The starting design is a 73-residue minibinder with three helices, modelled against a largely helical surface of the regulatory protein RecX from Mycobacteriaceae. All structures and binding effects described here come from computation, not from measurement.

Target sequence: MTSFPHPSTSESGPDPDSEPNREEQAHAYCLRLLTARARTRAELAGKLTQRGYDEPVVARVLDRLVDVGLVDDEDFAEQWVRSRHLYAGKGKRALAAELRRKGVDDEVISSSLADIDAGAERDRAERLVRDRLRREKLDDEPGSDLKVKRRLAGMLARRGYSQSMALDVVTVELAGERERRRV

Starting binder sequence: MSKAEKIAEALATIIETFYMGAADENAPVYRFAKKHLPPSVFEALLQISEENSDNAPSFYADDLADDADDDDQ

Computed backbone of the complex, before any changes:
Amino acid sequence: MTSFPHPSTSESGPDPDSEPNREEQAHAYCLRLLTARARTRAELAGKLTQRGYDEPVVARVLDRLVDVGLVDDEDFAEQWVRSRHLYAGKGKRALAAELRRKGVDDEVISSSLADIDAGAERDRAERLVRDRLRREKLDDEPGSDLKVKRRLAGMLARRGYSQSMALDVVTVELAGERERRRV
Amino acid sequence: MSKAEKIAEALATIIETFYMGAADENAPVYRFAKKHLPPSVFEALLQISEENSDNAPSFYADDLADDADDDDQ
Repeated sequence: MTSFPHPSTSESGPDPDSEPNREEQAHAYCLRLLTARARTRAELAGKLTQRGYDEPVVARVLDRLVDVGLVDDEDFAEQWVRSRHLYAGKGKRALAAELRRKGVDDEVISSSLADIDAGAERDRAERLVRDRLRREKLDDEPGSDLKVKRRLAGMLARRGYSQSMALDVVTVELAGERERRRV
Repeated sequence: MSKAEKIAEALATIIETFYMGAADENAPVYRFAKKHLPPSVFEALLQISEENSDNAPSFYADDLADDADDDDQ
């Protein structure tokens, strides 16, 4: 009699296809991961492969979860975009890269990002730059503005804003901050 | 297997998960159980989950370690 609870499937016999509960074990594992948060099909496939489940078992389990709606990459992408854009201040390029890394299809990525219009994206970039500028030392030396612009545009680029938007936002906001400081 | 049978299998496993505690209301399994169970059954499962939350198995901690890889500030 084996001890209770059972260890990982690595202790099963030499014929993995004869083990009666492999698919059910993989399915239960996925459901436990889904107690914490939404996950993509590709993420769960990676988790199951890492645990040593064969590709046919992985495919069957994931197809079942997709069919009943427990795995839904479109829903995942919508939640991801809302959370990361709103709370982390990420631009469209970073969000797209993150979703692609999670294995979300490009068509789904494009439609999930369609809700972020250019004005809303710019407004968030402007707020990020204003917050940073409050803490920036600004002197009147020649070339000082260029150094500040490079630093802040780099900050926006790392958050996934386009280079042209980043440079334009930083240029406008730096000029405004200097005007405010003169008054 | 029919779609109804797939839903029933998922519920059976999800009910076991509630019995062990620690279902997040934003998680897919919580929303799935709420959608597919009669309200009185769902409320009973929530009560069981709360009563068992201090006894939840530590495997959730291992499973949640993956969330530390997110690029969140």

The binder's first helix rests Ile7, Thr13, Ile14 and Thr17 on a patch formed by target Ala28, Leu31, Thr35 and Val68, while binder Lys6 and Glu9 form salt bridges with target Asp67 and Arg64. Binder Ala27, in a loop, and Pro28, Val29 and Phe32, in the second helix, extend the packing over target Leu34 and Leu70. The third helix reaches target Arg32 with Phe59, and its acidic end pairs with target Arg37, Lys47 and Lys102. This is the first working design.

## Design 1

Q: What does mutating binder phenylalanine 32 to leucine do to binding?

A: It reduces predicted binding. Phe32 lies against target Val68 and Leu70, and the variant cannot be placed reliably on RecX. Leucine is also hydrophobic, so the size and flat shape of the ring probably matter. Phe32 stays.

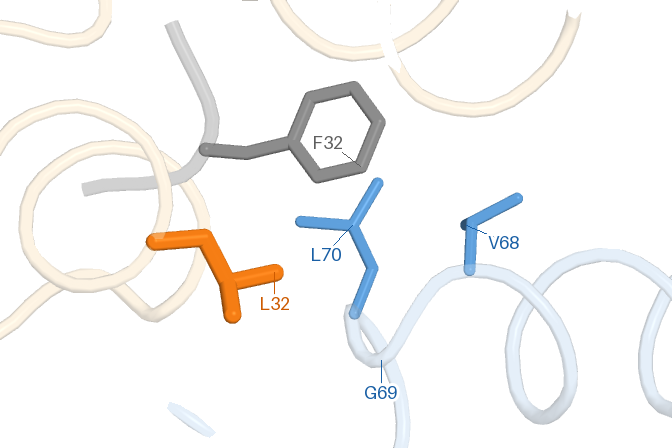
Phenylalanine 32 to leucine, with the old side chain gray, the new one orange, and target Val68, Gly69 and Leu70 blue. These views use one predicted model apiece and draw its polar contacts as dashes; the description keeps to bonds found in a majority of the models.

## Design 2

Q: Is binding lost or gained on changing binder valine 29 to glutamate?

A: Predicted binding declines sharply. Val29 nestles among target Leu31, Leu34 and Thr35. No dependable bound structure emerges with glutamate, but burying a charge beside these leucines would likely be costly. The mutation is dropped.

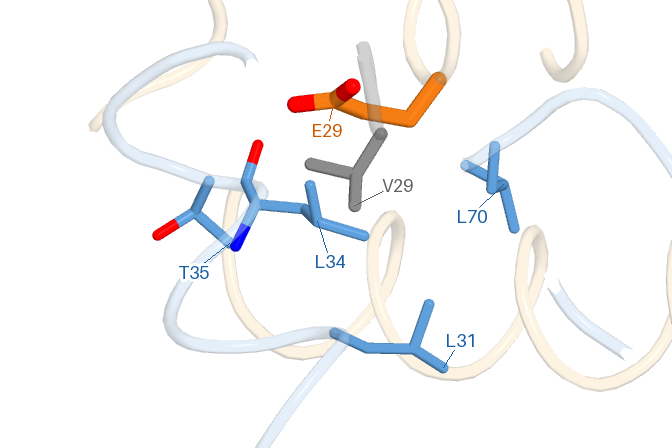
Valine 29 to glutamate, overlaid on the earlier design's pose, with target Leu31, Leu34, Thr35 and Leu70.

## Design 3

Q: Would changing binder aspartate 71 to glutamate hurt or help its grip?

A: The predicted grip holds about steady. Asp71, in the binder's tail, has a backbone hydrogen bond with target Arg84. Glu71 finds no lasting partner, and binder Asp72 loses its salt bridge to that arginine, which suggests these tail contacts contribute little. The working design keeps Asp71.

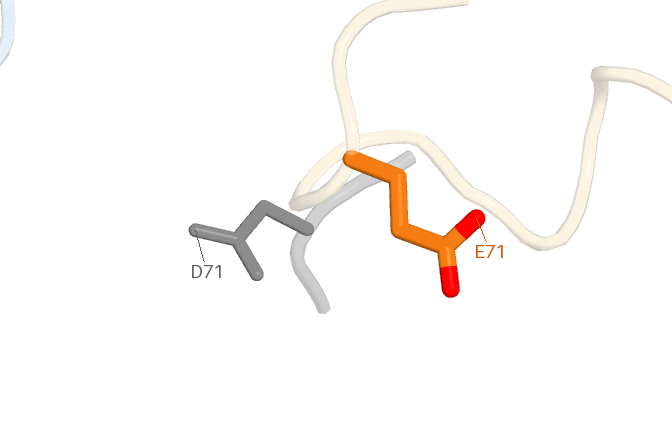
Aspartate 71 to glutamate, with the old binder overlaid on the new pose and no target residue near enough to draw.

## Design 4

Q: Does mutating binder alanine 27 to glycine make a better or a worse binder?

A: A far worse one, by prediction. Ala27 sits against target Thr35. Glycine removes the methyl group and makes the loop more flexible, either of which could spoil a close fit, though the variant's placement is uncertain. Ala27 is retained.

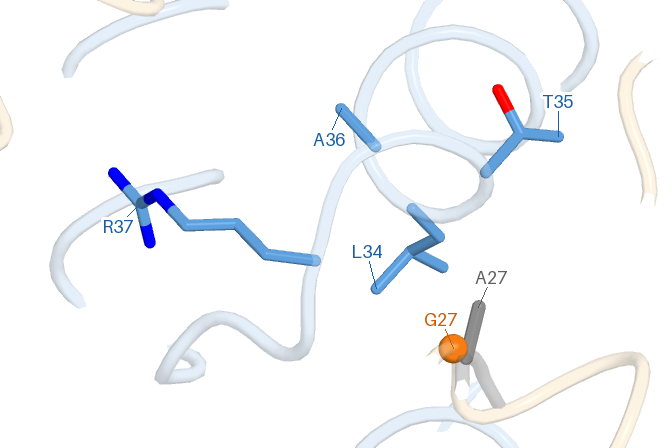
Alanine 27 to glycine beside target Leu34, Thr35, Ala36 and Arg37.

## Design 5

Q: After changing binder valine 29 to tyrosine, does the design attach better than before?

A: No, it is predicted to attach much less well. The space that valine fills between target Leu31, Leu34 and Thr35 seems too tight for a large aromatic ring, although there is no trustworthy pose to confirm this. Val29 stays.

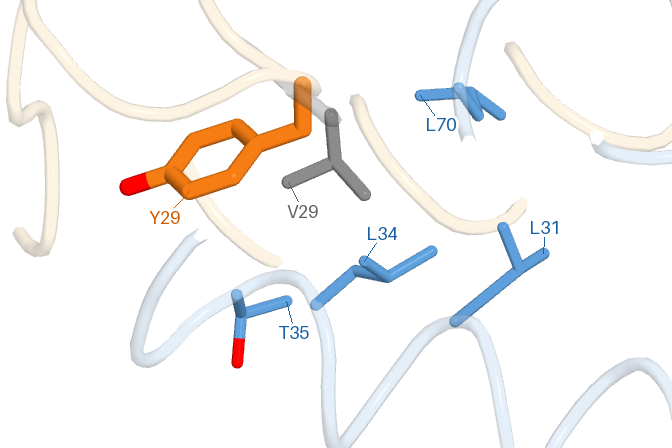
Valine 29 to tyrosine near target Leu31, Leu34, Thr35 and Leu70.

## Design 6

Q: What is the binding consequence of mutating binder alanine 27 to tyrosine?

A: Greatly reduced binding is expected. Alanine's contact with target Thr35 gives way to an unresolved arrangement. Since glycine also fares badly, this loop position appears to need a side chain, but only a small one. The working design is unchanged.

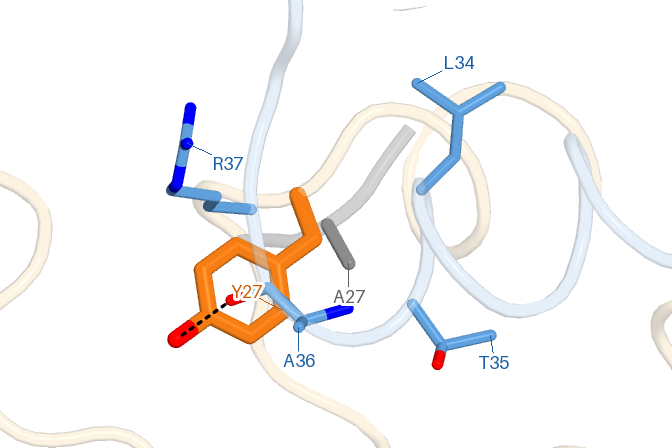
Alanine 27 to tyrosine, shown with target Leu34, Thr35, Ala36 and Arg37.

## Design 7

Q: Is binding lost or gained when binder lysine 3 is changed to proline?

A: Computed binding declines. Lys3, near the start of the first helix, only grazes target Asp67, and the variant has no settled position, so the contacts explain little. Losing a positive charge near that aspartate may play a part. Lys3 is kept.

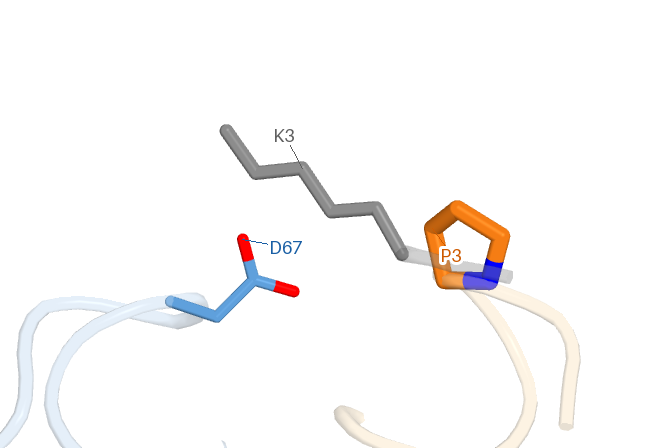
Lysine 3 to proline near target Asp67.

## Design 8

Q: Would mutating binder phenylalanine 32 to tyrosine loosen or tighten its hold?

A: The predicted hold loosens greatly. Tyrosine adds only a hydroxyl to the ring that meets target Val68 and Leu70. Its own contacts cannot be assigned, but that polar group may lack both room and a partner on this nonpolar patch. Phe32 remains.

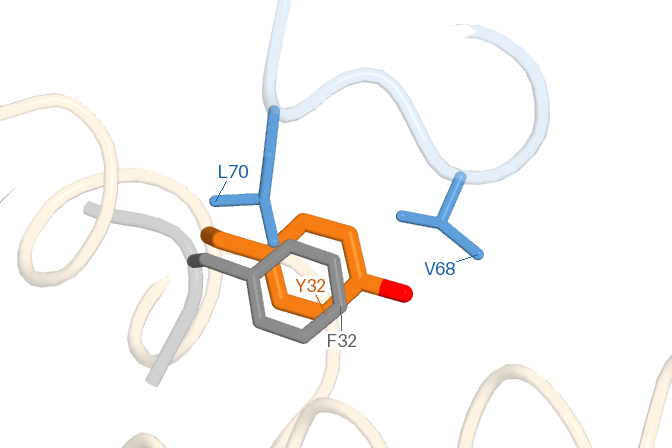
Phenylalanine 32 to tyrosine beside target Val68 and Leu70.

## Design 9

Q: Is the binder better or worse after changing its phenylalanine 32 to tryptophan?

A: It is predicted to be much worse. Tryptophan is aromatic too, yet gives no convincing bound arrangement. Its larger ring system probably overfills the space phenylalanine occupies against target Val68 and Leu70. The mutation is not carried forward.

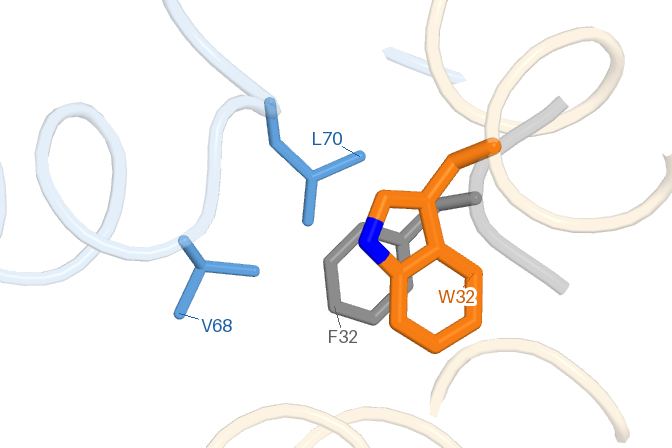
Phenylalanine 32 to tryptophan, with target Val68 and Leu70.

## Design 10

Q: After mutating binder valine 29 to methionine, does the design attach better?

A: No, modelled attachment is weaker, though it suffers less than with glutamate or tyrosine. The variant's placement is unclear. Methionine may suit the nonpolar character of target Leu31 and Leu34 while lacking valine's compact, branched fit. Val29 is retained.

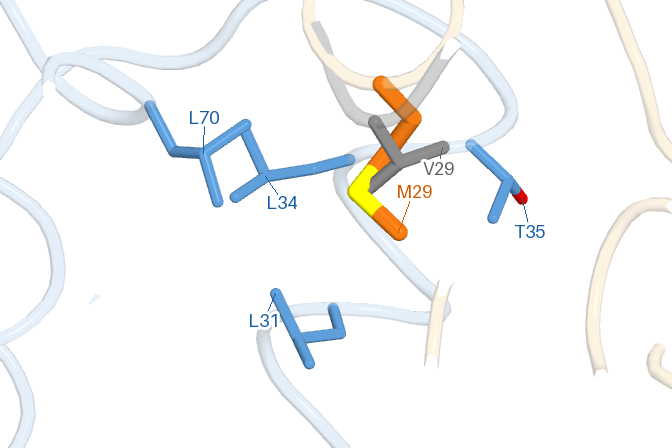
Valine 29 to methionine among target Leu31, Leu34, Thr35 and Leu70.

## Design 11

Q: How does changing binder phenylalanine 32 to arginine affect binding?

A: Predicted binding falls steeply. A long, charged side chain replaces the ring covering target Val68 and Leu70, and no reliable complex results. Those hydrophobic residues presumably cannot make up for the water that arginine would have to shed. Phe32 stays.

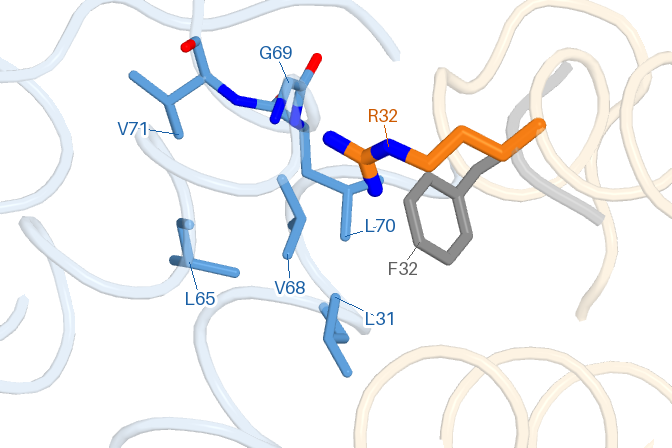
Phenylalanine 32 to arginine, overlaid on the earlier design's pose, with target residues including Leu31, Leu65, Val68 and Leu70.

## Design 12

Q: Is binding lost or gained on mutating binder lysine 3 to alanine?

A: Binding is predicted to decline. Lysine's faint contact with target Asp67 is a thin explanation, and alanine's surroundings are uncertain. Still, alanine suits helices, so its setback alongside proline's points more to the missing lysine than to backbone strain. Lys3 remains.

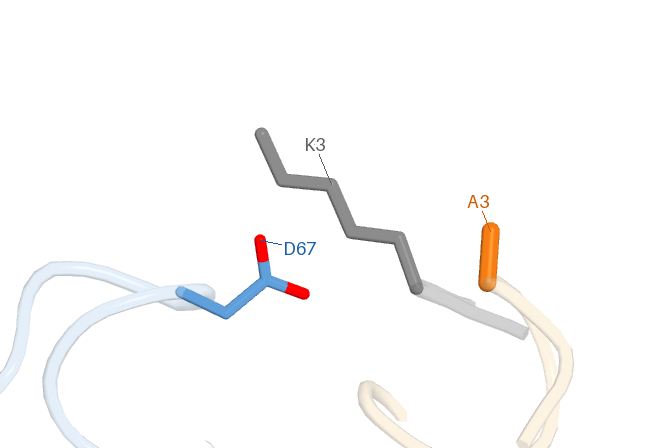
Lysine 3 to alanine, overlaid on the earlier design's pose, with target Asp67.

## Design 13

Q: Would changing binder alanine 27 to histidine hurt or help its grip?

A: It would hurt the predicted grip badly. The variant takes up no clear position on RecX. Like tyrosine, histidine probably brings too much bulk to the spot where alanine lets the loop approach target Thr35. Ala27 is kept.

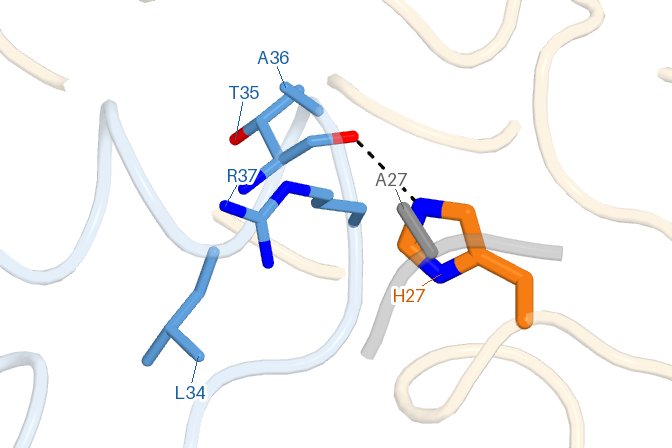
Alanine 27 to histidine near target Leu34, Thr35, Ala36 and Arg37.

## Design 14

Q: Does mutating binder alanine 10 to aspartate make a better or a worse binder?

A: A better one, by prediction. Ala10, in the first helix, hardly reaches target His27, Leu31 and Leu70. Asp10 hydrogen-bonds to His27, forms a salt bridge with target Arg64 and rests against Leu70. Its short acidic side chain likely helps by engaging polar partners that a methyl group cannot use.

Elsewhere, binder Tyr60 meets target Thr35, and binder Asp70 pairs with target Arg37 while coming near the like-charged target Glu43. Binder Glu9 is no longer close to target Glu24, which may ease repulsion. Binder Thr13 and Val29 lose their contacts with target Ala28 and Leu31, respectively. Asp10 enters the working design.

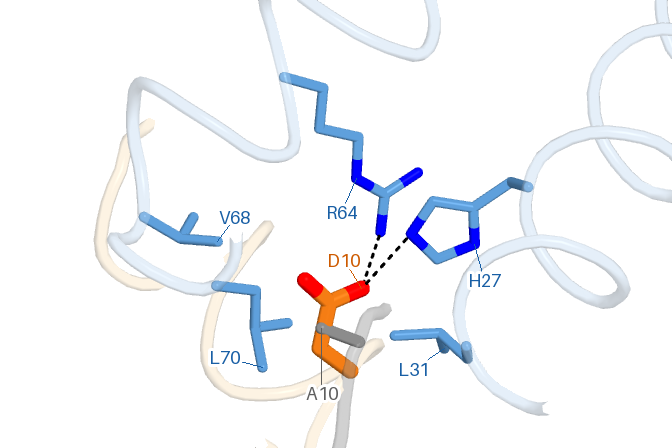
Alanine 10 to aspartate with target His27, Leu31, Arg64, Val68 and Leu70.

## Design 15

Q: After changing binder threonine 17 to phenylalanine, does the working design attach better?

A: Yes, it is predicted to attach better. Thr17, in the first helix, touches target Thr35, whereas Phe17 spreads across target Leu31, Arg32 and Thr35. The ring plausibly buries more nonpolar surface, including the arginine's hydrocarbon stem. Binder Phe59 also regains the contact with target Arg32 seen in the starting design. Phe17 is carried forward with Asp10.

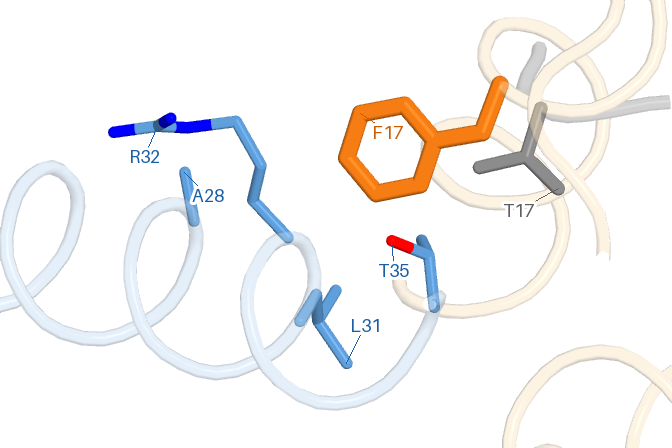
Threonine 17 to phenylalanine beside target Ala28, Leu31, Arg32 and Thr35.

## Design 16

Q: What does mutating binder aspartate 63 to isoleucine do to binding?

A: It enhances predicted binding. In the working design, Asp63 of the third helix forms a salt bridge with target Arg32 and touches target Leu33. Ile63 gives up the charge pair and lies against both residues, suggesting that hydrophobic packing is worth more here. Nearby changes may contribute too: binder Phe59 adds a backbone hydrogen bond with target Arg32, binder Tyr60 reaches target Ala36, and binder Asp66 hydrogen-bonds to target Tyr29. Ile63 joins the working design.

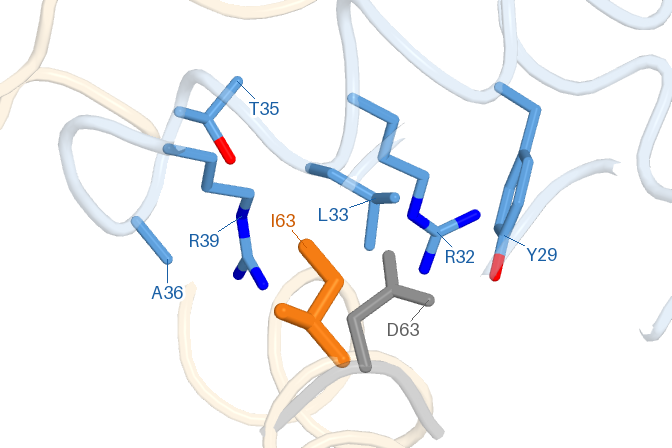
Aspartate 63 to isoleucine with target residues including Tyr29, Arg32, Leu33 and Ala36.

## What RecX wants from a binder

The best design overall combines alanine 10 to aspartate, threonine 17 to phenylalanine and aspartate 63 to isoleucine. Its predicted binding is far better than that of the starting design, and its interface is modelled with confidence.

Final binder sequence: MSKAEKIAEDLATIIEFFYMGAADENAPVYRFAKKHLPPSVFEALLQISEENSDNAPSFYADILADDADDDDQ

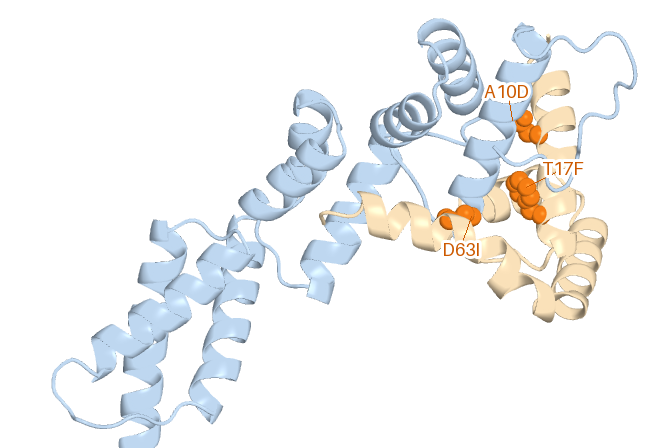
The whole final complex, with the target pale blue, the binder pale orange and the side chains that differ from the start as orange spheres.

The predictions favor a closely fitted nonpolar core: binder Ala27 against target Thr35, binder Val29 against target Leu34 and Thr35, and binder Phe32 against target Val68 and Leu70. They reward added hydrophobic surface around target Leu31, Arg32 and Leu33, supplied by an aromatic ring at binder position 17 and a branched aliphatic side chain at 63.

Around that core, they favor complementary charges, notably a short acidic side chain at binder position 10 facing target His27 and Arg64. The final model also pairs binder Lys6 with target Asp67, binder Glu9 with target Arg64, and the third helix's aspartates with target Arg37, Arg39 and Lys47, though no mutation tests these pairs directly. Lysine is preferred at binder position 3 for uncertain reasons, while position 71 accepts either acidic residue.

The predictions argue against removing the side chain or adding a ring at binder position 27, introducing charge or extra length at 29, and replacing the plain phenyl ring at 32 with something smaller, larger or more polar.